# Fitting a minibinder to 10-deacetylbaccatin III 10-O-acetyltransferase

The binder covers a patch of 10-deacetylbaccatin III 10-O-acetyltransferase where a strand rich in aromatic residues lies among helices and loops. Nothing here is measured in a laboratory: all structures and effects on binding are computed.

Target sequence: MAATSLAFVARRGEPELVAPAGLTPRELKRLSDLDDQESLRFYRSVIYFYRGRPSRPRADPARIIRHGLAAALVHYYPIAGRLRELPGRKLAVDCTGEGVCFVEADADVALDEFGDTLCPPVPCAGQLLCLPESNSAVVVDRPLLYMKVTRLRCGGFVFGIQVCHNLVDAPGVTQFLQAVGELAGGMEAPSVRPVWARELLDARDPPCPNYEHPEY

Starting binder, 89 residues: VDLADDFFDLFSITSKILHRVLDLYRNSDDGRDLFYDFTAKHGDRTYDVDVYIYRRDGDDDDDRHRVYIYINLYDDDGDLIMPFFIFFF

This is the structural model for those sequences.
């Protein structure tokens, strides 16, 4: 009984900037030469689908995520800043505390309408992200992270994230989101230290790994 | 907050899964669609994990590769708990 084609329009709320919940260092952090590549100047997109829980009174996932996000940004404060281009096309993170872009939305679609296994291509994936035109080549002077929470008709929701590739890779995004969940749940600090943040502090050439000669 | 607890559990296990999946993907060099399955543990729970990696070459006017990583997470009863995907270039 699934629809023969899936089309929907998410009713989008006004974008807001979510800043760190407390004071954060103001500093300029240079990127390493590996992270400073021009080919990495784009946003990486991730989409998560969550089922609702019928046994609890309705909770607004956008408010819960927004709260945890603001708390997590105190510890991951470079994410709340902006990417700046220095002389020589070198990149640095200006830790301004301006915040990340956050959008709420509602879509009149149930999770099951995306298909049994949500296999690629995901229908209307562009409507589940803040930046429907992916691959914007301009990441400088823009939010380093865009986050969209779309509430579904069935009580589930969709969590779309776009992050500057120069700043964080996919495992780093997941680690950050774990911190968001932990702090929203009442923990006083993230359980995992922000390990990828140390790579943002070093612009020197890293040592080359020795892989030219495997003895397999 | 029960929803926040659900986020914590899910993001904790997906971080472990993503580290392993990205290692497997990085060591792949043939460009084909890939499938992996394995078991993951988090706390007292065990999960079956199916991973699909779908690679698409760029369109006529777009020379960037698109890679989709689709992960199905199943509980001890075999029920699908959470699908998700990662779209990157």
């Amino acid at each position: 009984m699934a629809a023969t084609s899936l089309a929907f329009v998410a009713r989008r709320g006004e974008p807001e900037l979510v800043a760190p919940a407390g004071l954060t260092p103001r500093e300029l952090k240079r990127l390493s030469d590996l992270d400073d590549q021009e080919s990495l100047r784009f946003y990486r997109s991730v989409i998560y689908f969550y089922r609702g829980r019928p046994s609890r009174p309705r909770a607004d996932p956008a408010r819960i995520i927004r709260h945890g996000l603001a708390a997590a940004l105190v510890h991951y404060y470079p994410i709340a800043g902006r990417l700046r281009e220095l002389p020589g096309r070198k990149l640095a993170v200006d830790c301004t505390g301006e915040g990340v872009c956050f959008v709420e939305a509602d879509a009149d679609v149930a999770l099951d309408e995306f298909g049994d296994t949500l296999c690629p291509p995901v229908p209307c994936a562009g409507q589940l992200l803040c930046l429907p035109e992916s691959n914007s080549a301009v990441v400088v002077d823009r939010p380093l992270l865009y986050m969209k929470v779309t509430r579904l008709r069935c009580g589930g929701f969709v969590f779309g994230i776009q992050v500057c590739h120069n700043l964080v890779d996919a495992p780093g995004v997941t680690q950050f989101l774990q911190a968001v969940g932990e702090l929203a749940g009442g923990m006083e600090a993230p359980s995992v230290r922000p390990v990828w943040a140390r790579e943002l502090l070093d612009a020197r050439d890293p040592p080359c790994p020795n892989y030219e000669h495997p003895e397999y | 907050v029960d929803l926040a607890d659900d986020f914590f559990d899910l993001f904790s296990i997906t971080s472990k899964i993503l580290h392993r999946v990205l290692d497997l993907y990085r060591n792949s060099d043939d460009g084909r669609d890939l499938f992996y399955d394995f078991t993951a543990k988090h706390g007292d729970r065990t999960y079956d994990v199916d991973v699909y990696i779908y690679r698409r070459d760029g369109d006529d006017d777009d020379d960037r590769h698109r890679v989709y990583i689709y992960i199905n997470l199943y509980d001890d009863d075999g029920d699908l708990i959470m699908p998700f995907f990662i779209f990157f270039f």

The binder's helix rests F7 and F11 against target Y50 and neighbouring hydrophobic residues. Its fourth strand pairs with the target's backbone at S45 and I47, while its third meets the target loop from T117 to P120. Each candidate is built from the running best and compared with it, and only advantageous candidates are carried forward.

## F88L

Q: What happens when F88L shrinks a side chain in the binder's tail?

A: The replacement is predicted to be tolerated. Phenylalanine lies against target R44, whereas leucine only grazes R44 and A170, suggesting that the ring contributes little.

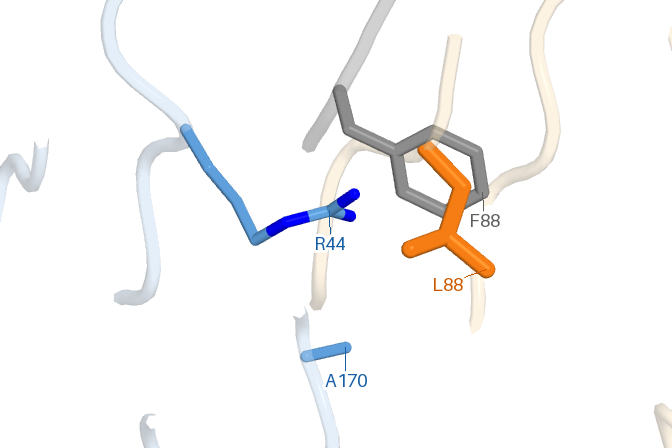
F88L beside target R44 and A170, with the old side chain gray, the new one orange and target residues blue. In every panel, a dashed line is a polar contact in that particular model; the text follows the consensus of the predictions, so the two can differ.

## D6Y, R64K and F87M

Q: How do D6Y in the helix, R64K in a loop and F87M in the fourth strand fare?

A: Computed binding holds steady. Y6 trades a salt bridge with target R53 for a hydrogen bond to its backbone. The binder shifts, and M87 meets target V46 but loses the backbone bond to S45. Binder position 64 has no lasting contact.

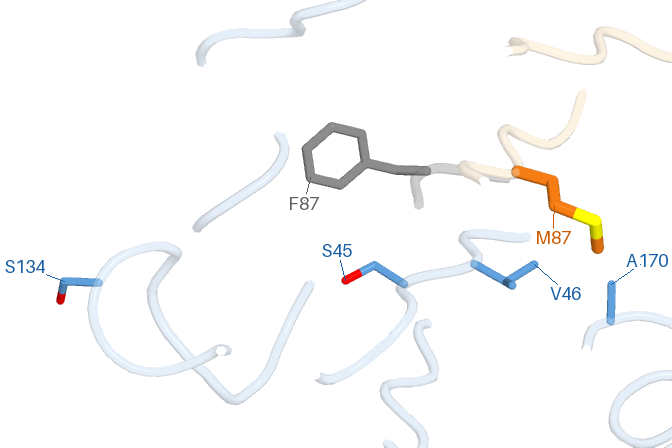
F87M with target S45, V46, S134 and A170.

## L22W and F87H

Q: What about L22W in the helix with F87H in the fourth strand?

A: The pair is predicted to be tolerated. Tryptophan covers target A170 and P171 as leucine does, so its bulk finds no new partners. The binder moves, and the more polar H87 lacks the backbone bond to target S45.

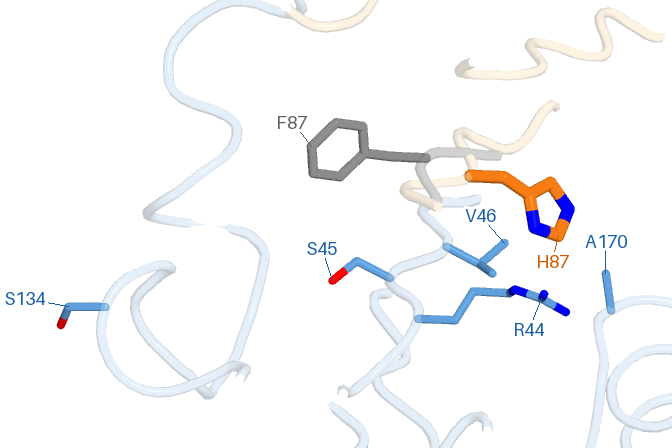
F87H near target R44, S45 and V46.

## A4M

Q: What does A4M do near the start of the helix?

A: Computed binding goes up, and M4 joins the running best. Alanine touches target A184; with the binder repositioned, methionine reaches P61, I64, I65 and F157. Its long, flexible side chain probably fills this hydrophobic pocket as a methyl group cannot.

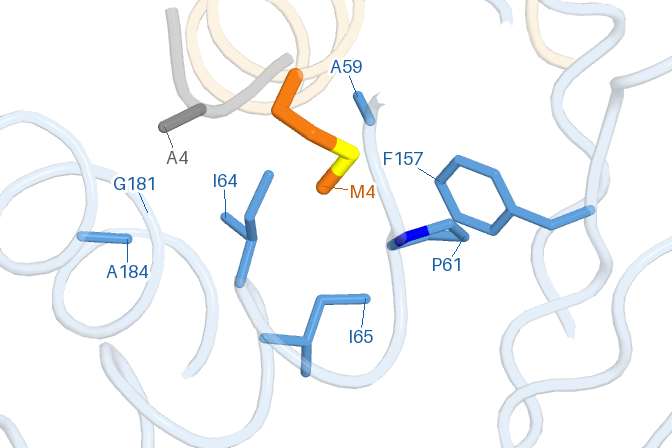
A4M with target P61, I64, I65, F157 and A184.

## F85L

Q: How does the fourth strand respond to F85L?

A: This replacement is predicted to be advantageous and is kept. Leucine preserves the backbone bond to target I47 but gives up the ring's packing against I47, F49 and V122. Elsewhere, binder N72 meets target L118 and binder Y74 hydrogen-bonds to target T117, so the smaller side chain may let the third strand settle closer.

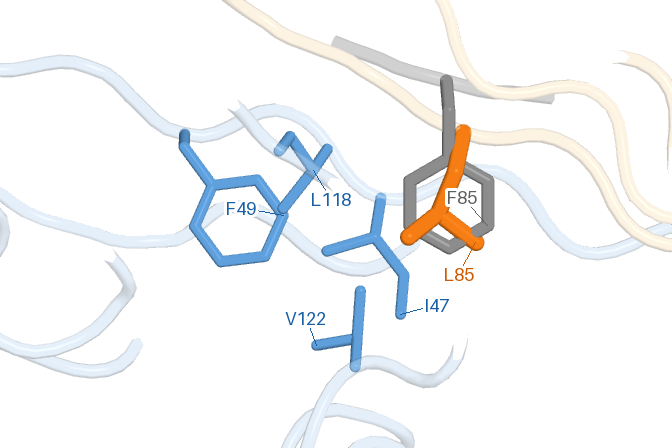
F85L with target I47, F49, L118 and V122.

## L10Y, T39P and F87L

Q: What follows from L10Y in the helix, T39P in the first strand and F87L in the fourth?

A: Computed binding goes down. Y10 still touches target Y50, but the binder shifts and L87 loses the backbone bond to target S45. P39 has no stable target contact, though proline can disrupt a strand. No single replacement can be blamed.

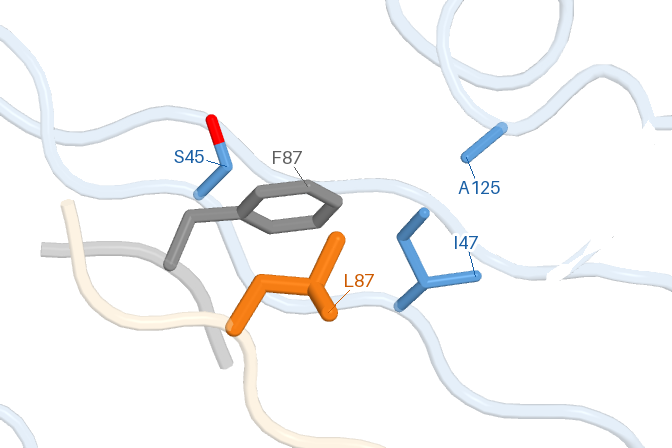
F87L with target S45, I47 and A125.

## M4Q, Y68L and Y70W

Q: What if M4Q in the helix accompanies Y68L and Y70W in the third strand?

A: The candidate is predicted to be severely damaging. L68 gains contact with target P120 and W70 bonds to the backbone of target L118, but the binder shifts and Q4 merely brushes target I64. Polar glutamine plausibly suits methionine's pocket poorly, although its effect is not isolated.

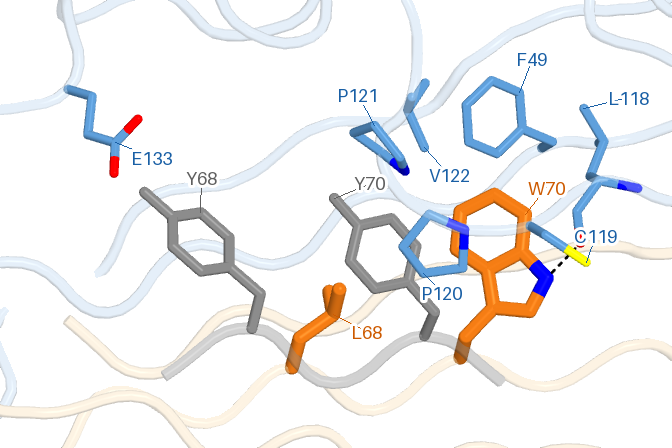
Y70W and Y68L with target L118, C119, P120 and V122.

## H19E and P83A

Q: Where do H19E in the helix and P83A in the fourth strand lead?

A: Computed binding goes up, and both are kept. E19 loses histidine's contact with target P171, while A83 retains proline's backbone bond to target F49 and its contacts with F49 and L118. The contacts do not explain the gain; perhaps alanine allows a more regular strand.

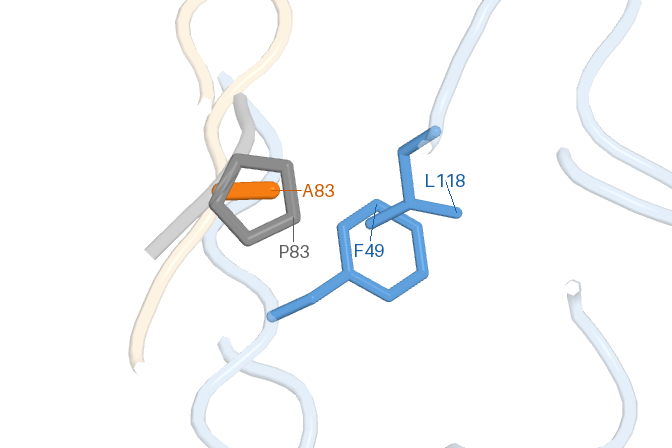
P83A beside target F49 and L118.

## G58D

Q: Does G58D, in a binder loop, make a difference?

A: Computed binding is essentially unchanged. Neither residue holds a target contact, and the loop seems to accept the added charge.

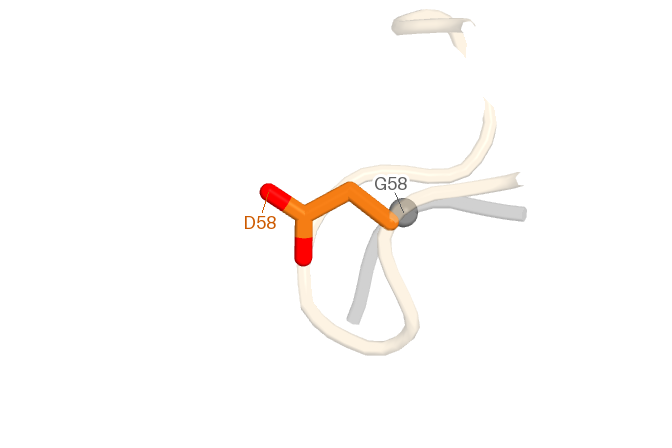
G58D, with no target residue near enough to draw.

## D75H and F88W

Q: How do the loop replacements D75H and F88W fare?

A: Together they are predicted to be damaging. Position 75 stays off the interface, while position 88 switches from target A170 to R44. Binder D6 also loses its hydrogen bond to target Y50, but which replacement is responsible is unclear.

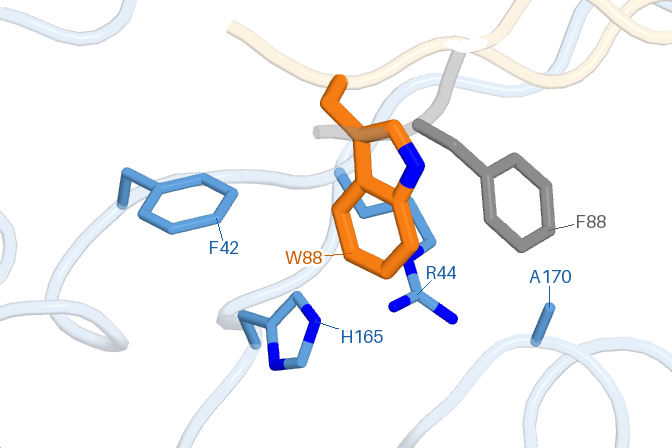
F88W with target F42, R44, H165 and A170.

## T39I

Q: What does T39I do by itself in the first strand?

A: Computed binding goes down. Neither residue steadily touches the target, so the effect is presumably indirect: binder D6 and M82 both lose contacts with target Y50.

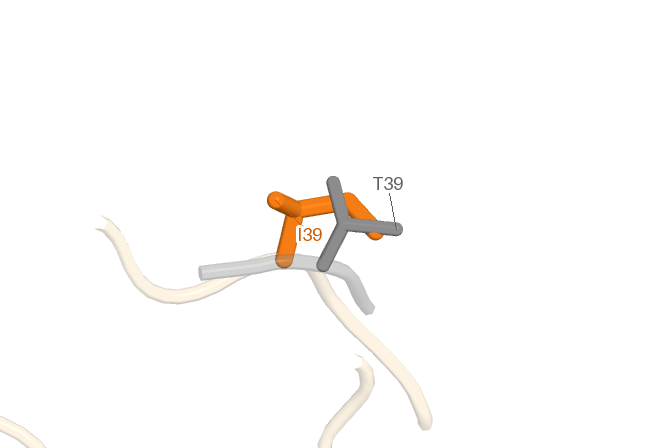
T39I, with no target residue within drawing range.

## I81L

Q: What comes of moving a side-chain branch in the fourth strand with I81L?

A: The replacement is predicted to be damaging. The backbone bond to target R51 survives, but the binder shifts, and its L3, D6 and M82 lose contacts with target Y50. That movement may account for the cost.

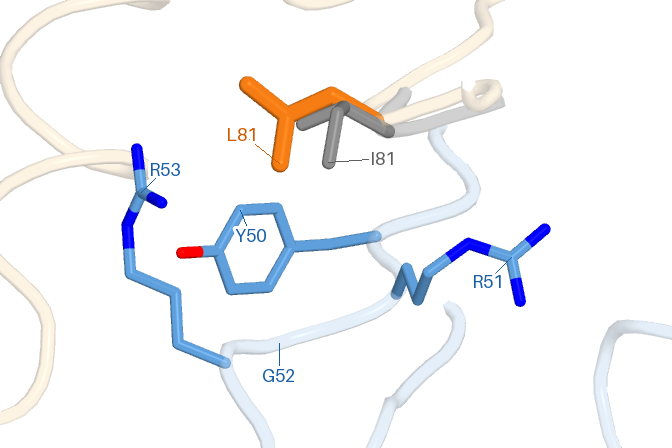
I81L with target Y50, R51, G52 and R53.

## E19D

Q: Does shortening an acidic helix residue with E19D matter?

A: It is predicted to be tolerated, and E19 stays. Glutamate has no persistent partner and aspartate only skims target P171, so neither seems to add much at the interface.

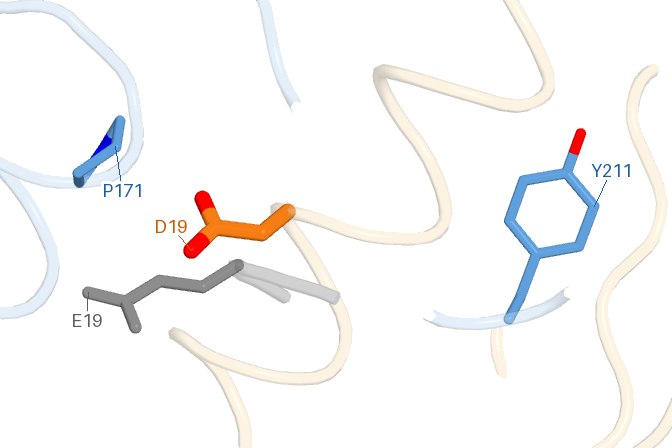
E19D with target P171 and Y211.

## S15N, E19M and F84K

Q: What happens with S15N and E19M in the helix and F84K in the fourth strand?

A: Computed binding goes up, and all three enter the running best. Where serine makes only glancing contact, N15 hydrogen-bonds to target Y48 and Q178. Unlike glutamate, M19 rests on target P171 and T174. K84 keeps phenylalanine's contact with target Y48, adds a hydrogen bond to it and reaches V46. Any of the three could contribute.

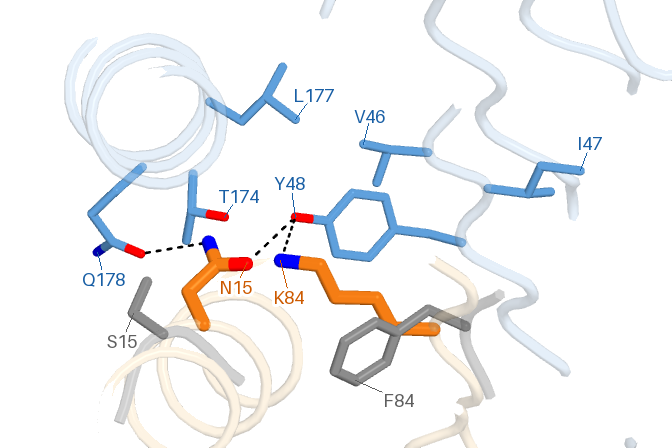
F84K and S15N with target V46, Y48, T174 and Q178.

## V1R and F88L

Q: What about changing both ends of the binder, with V1R and F88L?

A: The pair is predicted to be advantageous and is carried forward. R1 forms a backbone hydrogen bond with target R56, which valine scarcely reaches. L88 exchanges packing against target R44 for a backbone hydrogen bond, and binder F87 gains one too. F88L alone is neutral in the starting design, so the gain may depend on R1 or the intervening replacements.

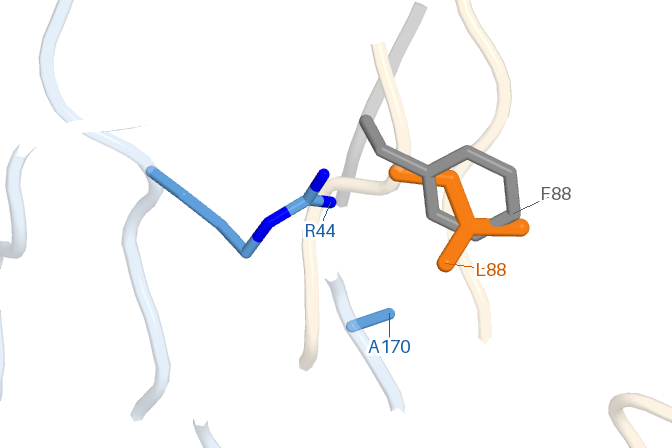
F88L near target R44 and A170.

## K84F

Q: What if K84F restores the original residue in the fourth strand?

A: Computed binding goes down sharply. Phenylalanine still touches target Y48 but loses lysine's contact with V46 and its hydrogen bonds to Y48 and T174. This isolated change suggests that the site favors a slender chain with a polar tip.

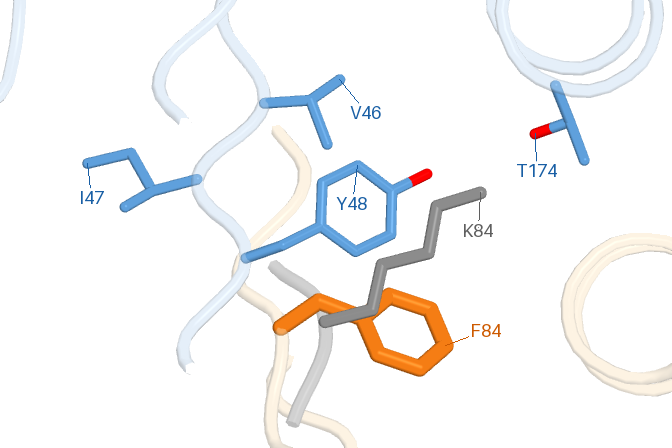
K84F with target V46, I47, Y48 and T174.

## Y70F, L80F and I81L

Q: How do Y70F in the third strand, L80F in a loop and I81L in the fourth strand combine?

A: They are predicted to be tolerated, leaving the running best unchanged. F70 adds contact with target L118, F80 adds packing against target R51 and L111, and L81 keeps its backbone bond. Binder Y74 loses its bond to target T117. The extra packing may offset that loss and the cost seen with I81L alone.

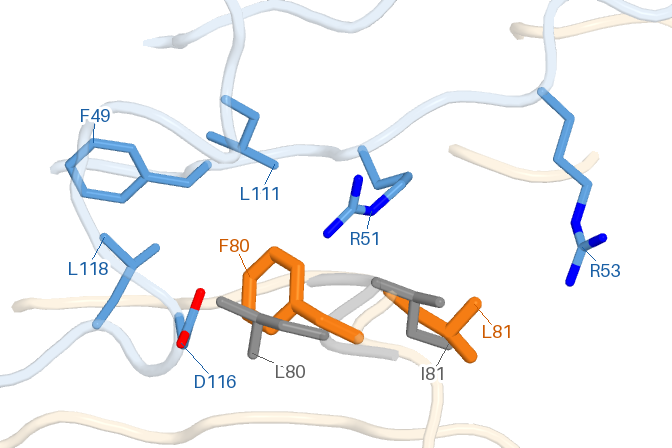
L80F and I81L with target R51, L111 and L118.

## The best design and what the target favors

The best design carries V1R, A4M, S15N, H19M, P83A, F84K, F85L and F88L. Its computed binding is far better than at the start, and its interface is confidently predicted.

Final sequence: RDLMDDFFDLFSITNKILMRVLDLYRNSDDGRDLFYDFTAKHGDRTYDVDVYIYRRDGDDDDDRHRVYIYINLYDDDGDLIMAKLIFLF

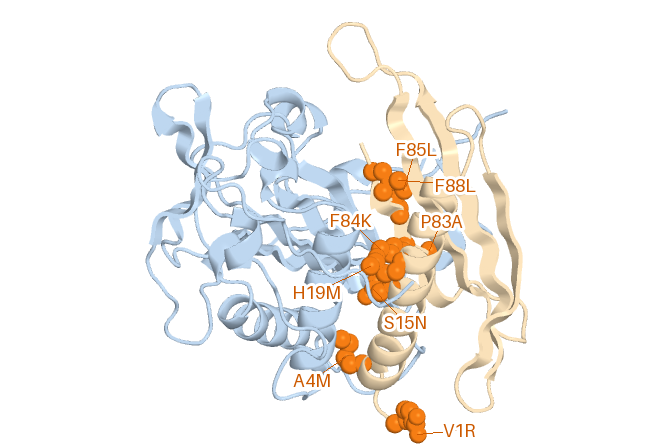
The whole complex, with the target pale blue, the binder pale orange and changed side chains as orange spheres.

The predictions favor a helix with a hydrophobic face: methionine at binder position 4 for the pocket of target P61, I64, I65 and F157, with phenylalanines retained at 7, 8 and 11. Around target Y48, T174 and Q178, they favor hydrogen-bonding side chains, namely binder N15 and, most clearly, K84. Binder M19 and L22 offer nonpolar cover for target P171.

They also favor a fourth strand paired with the target's backbone from S45 to R51, with alanine at binder position 83 and leucine at 85, while binder Y70, N72 and Y74 hold the neighbouring target loop. They argue against phenylalanine at binder positions 84 and 85, isoleucine at 39 and I81L alone, and, less certainly, against glutamine at 4, proline at 39 and tryptophan at 88.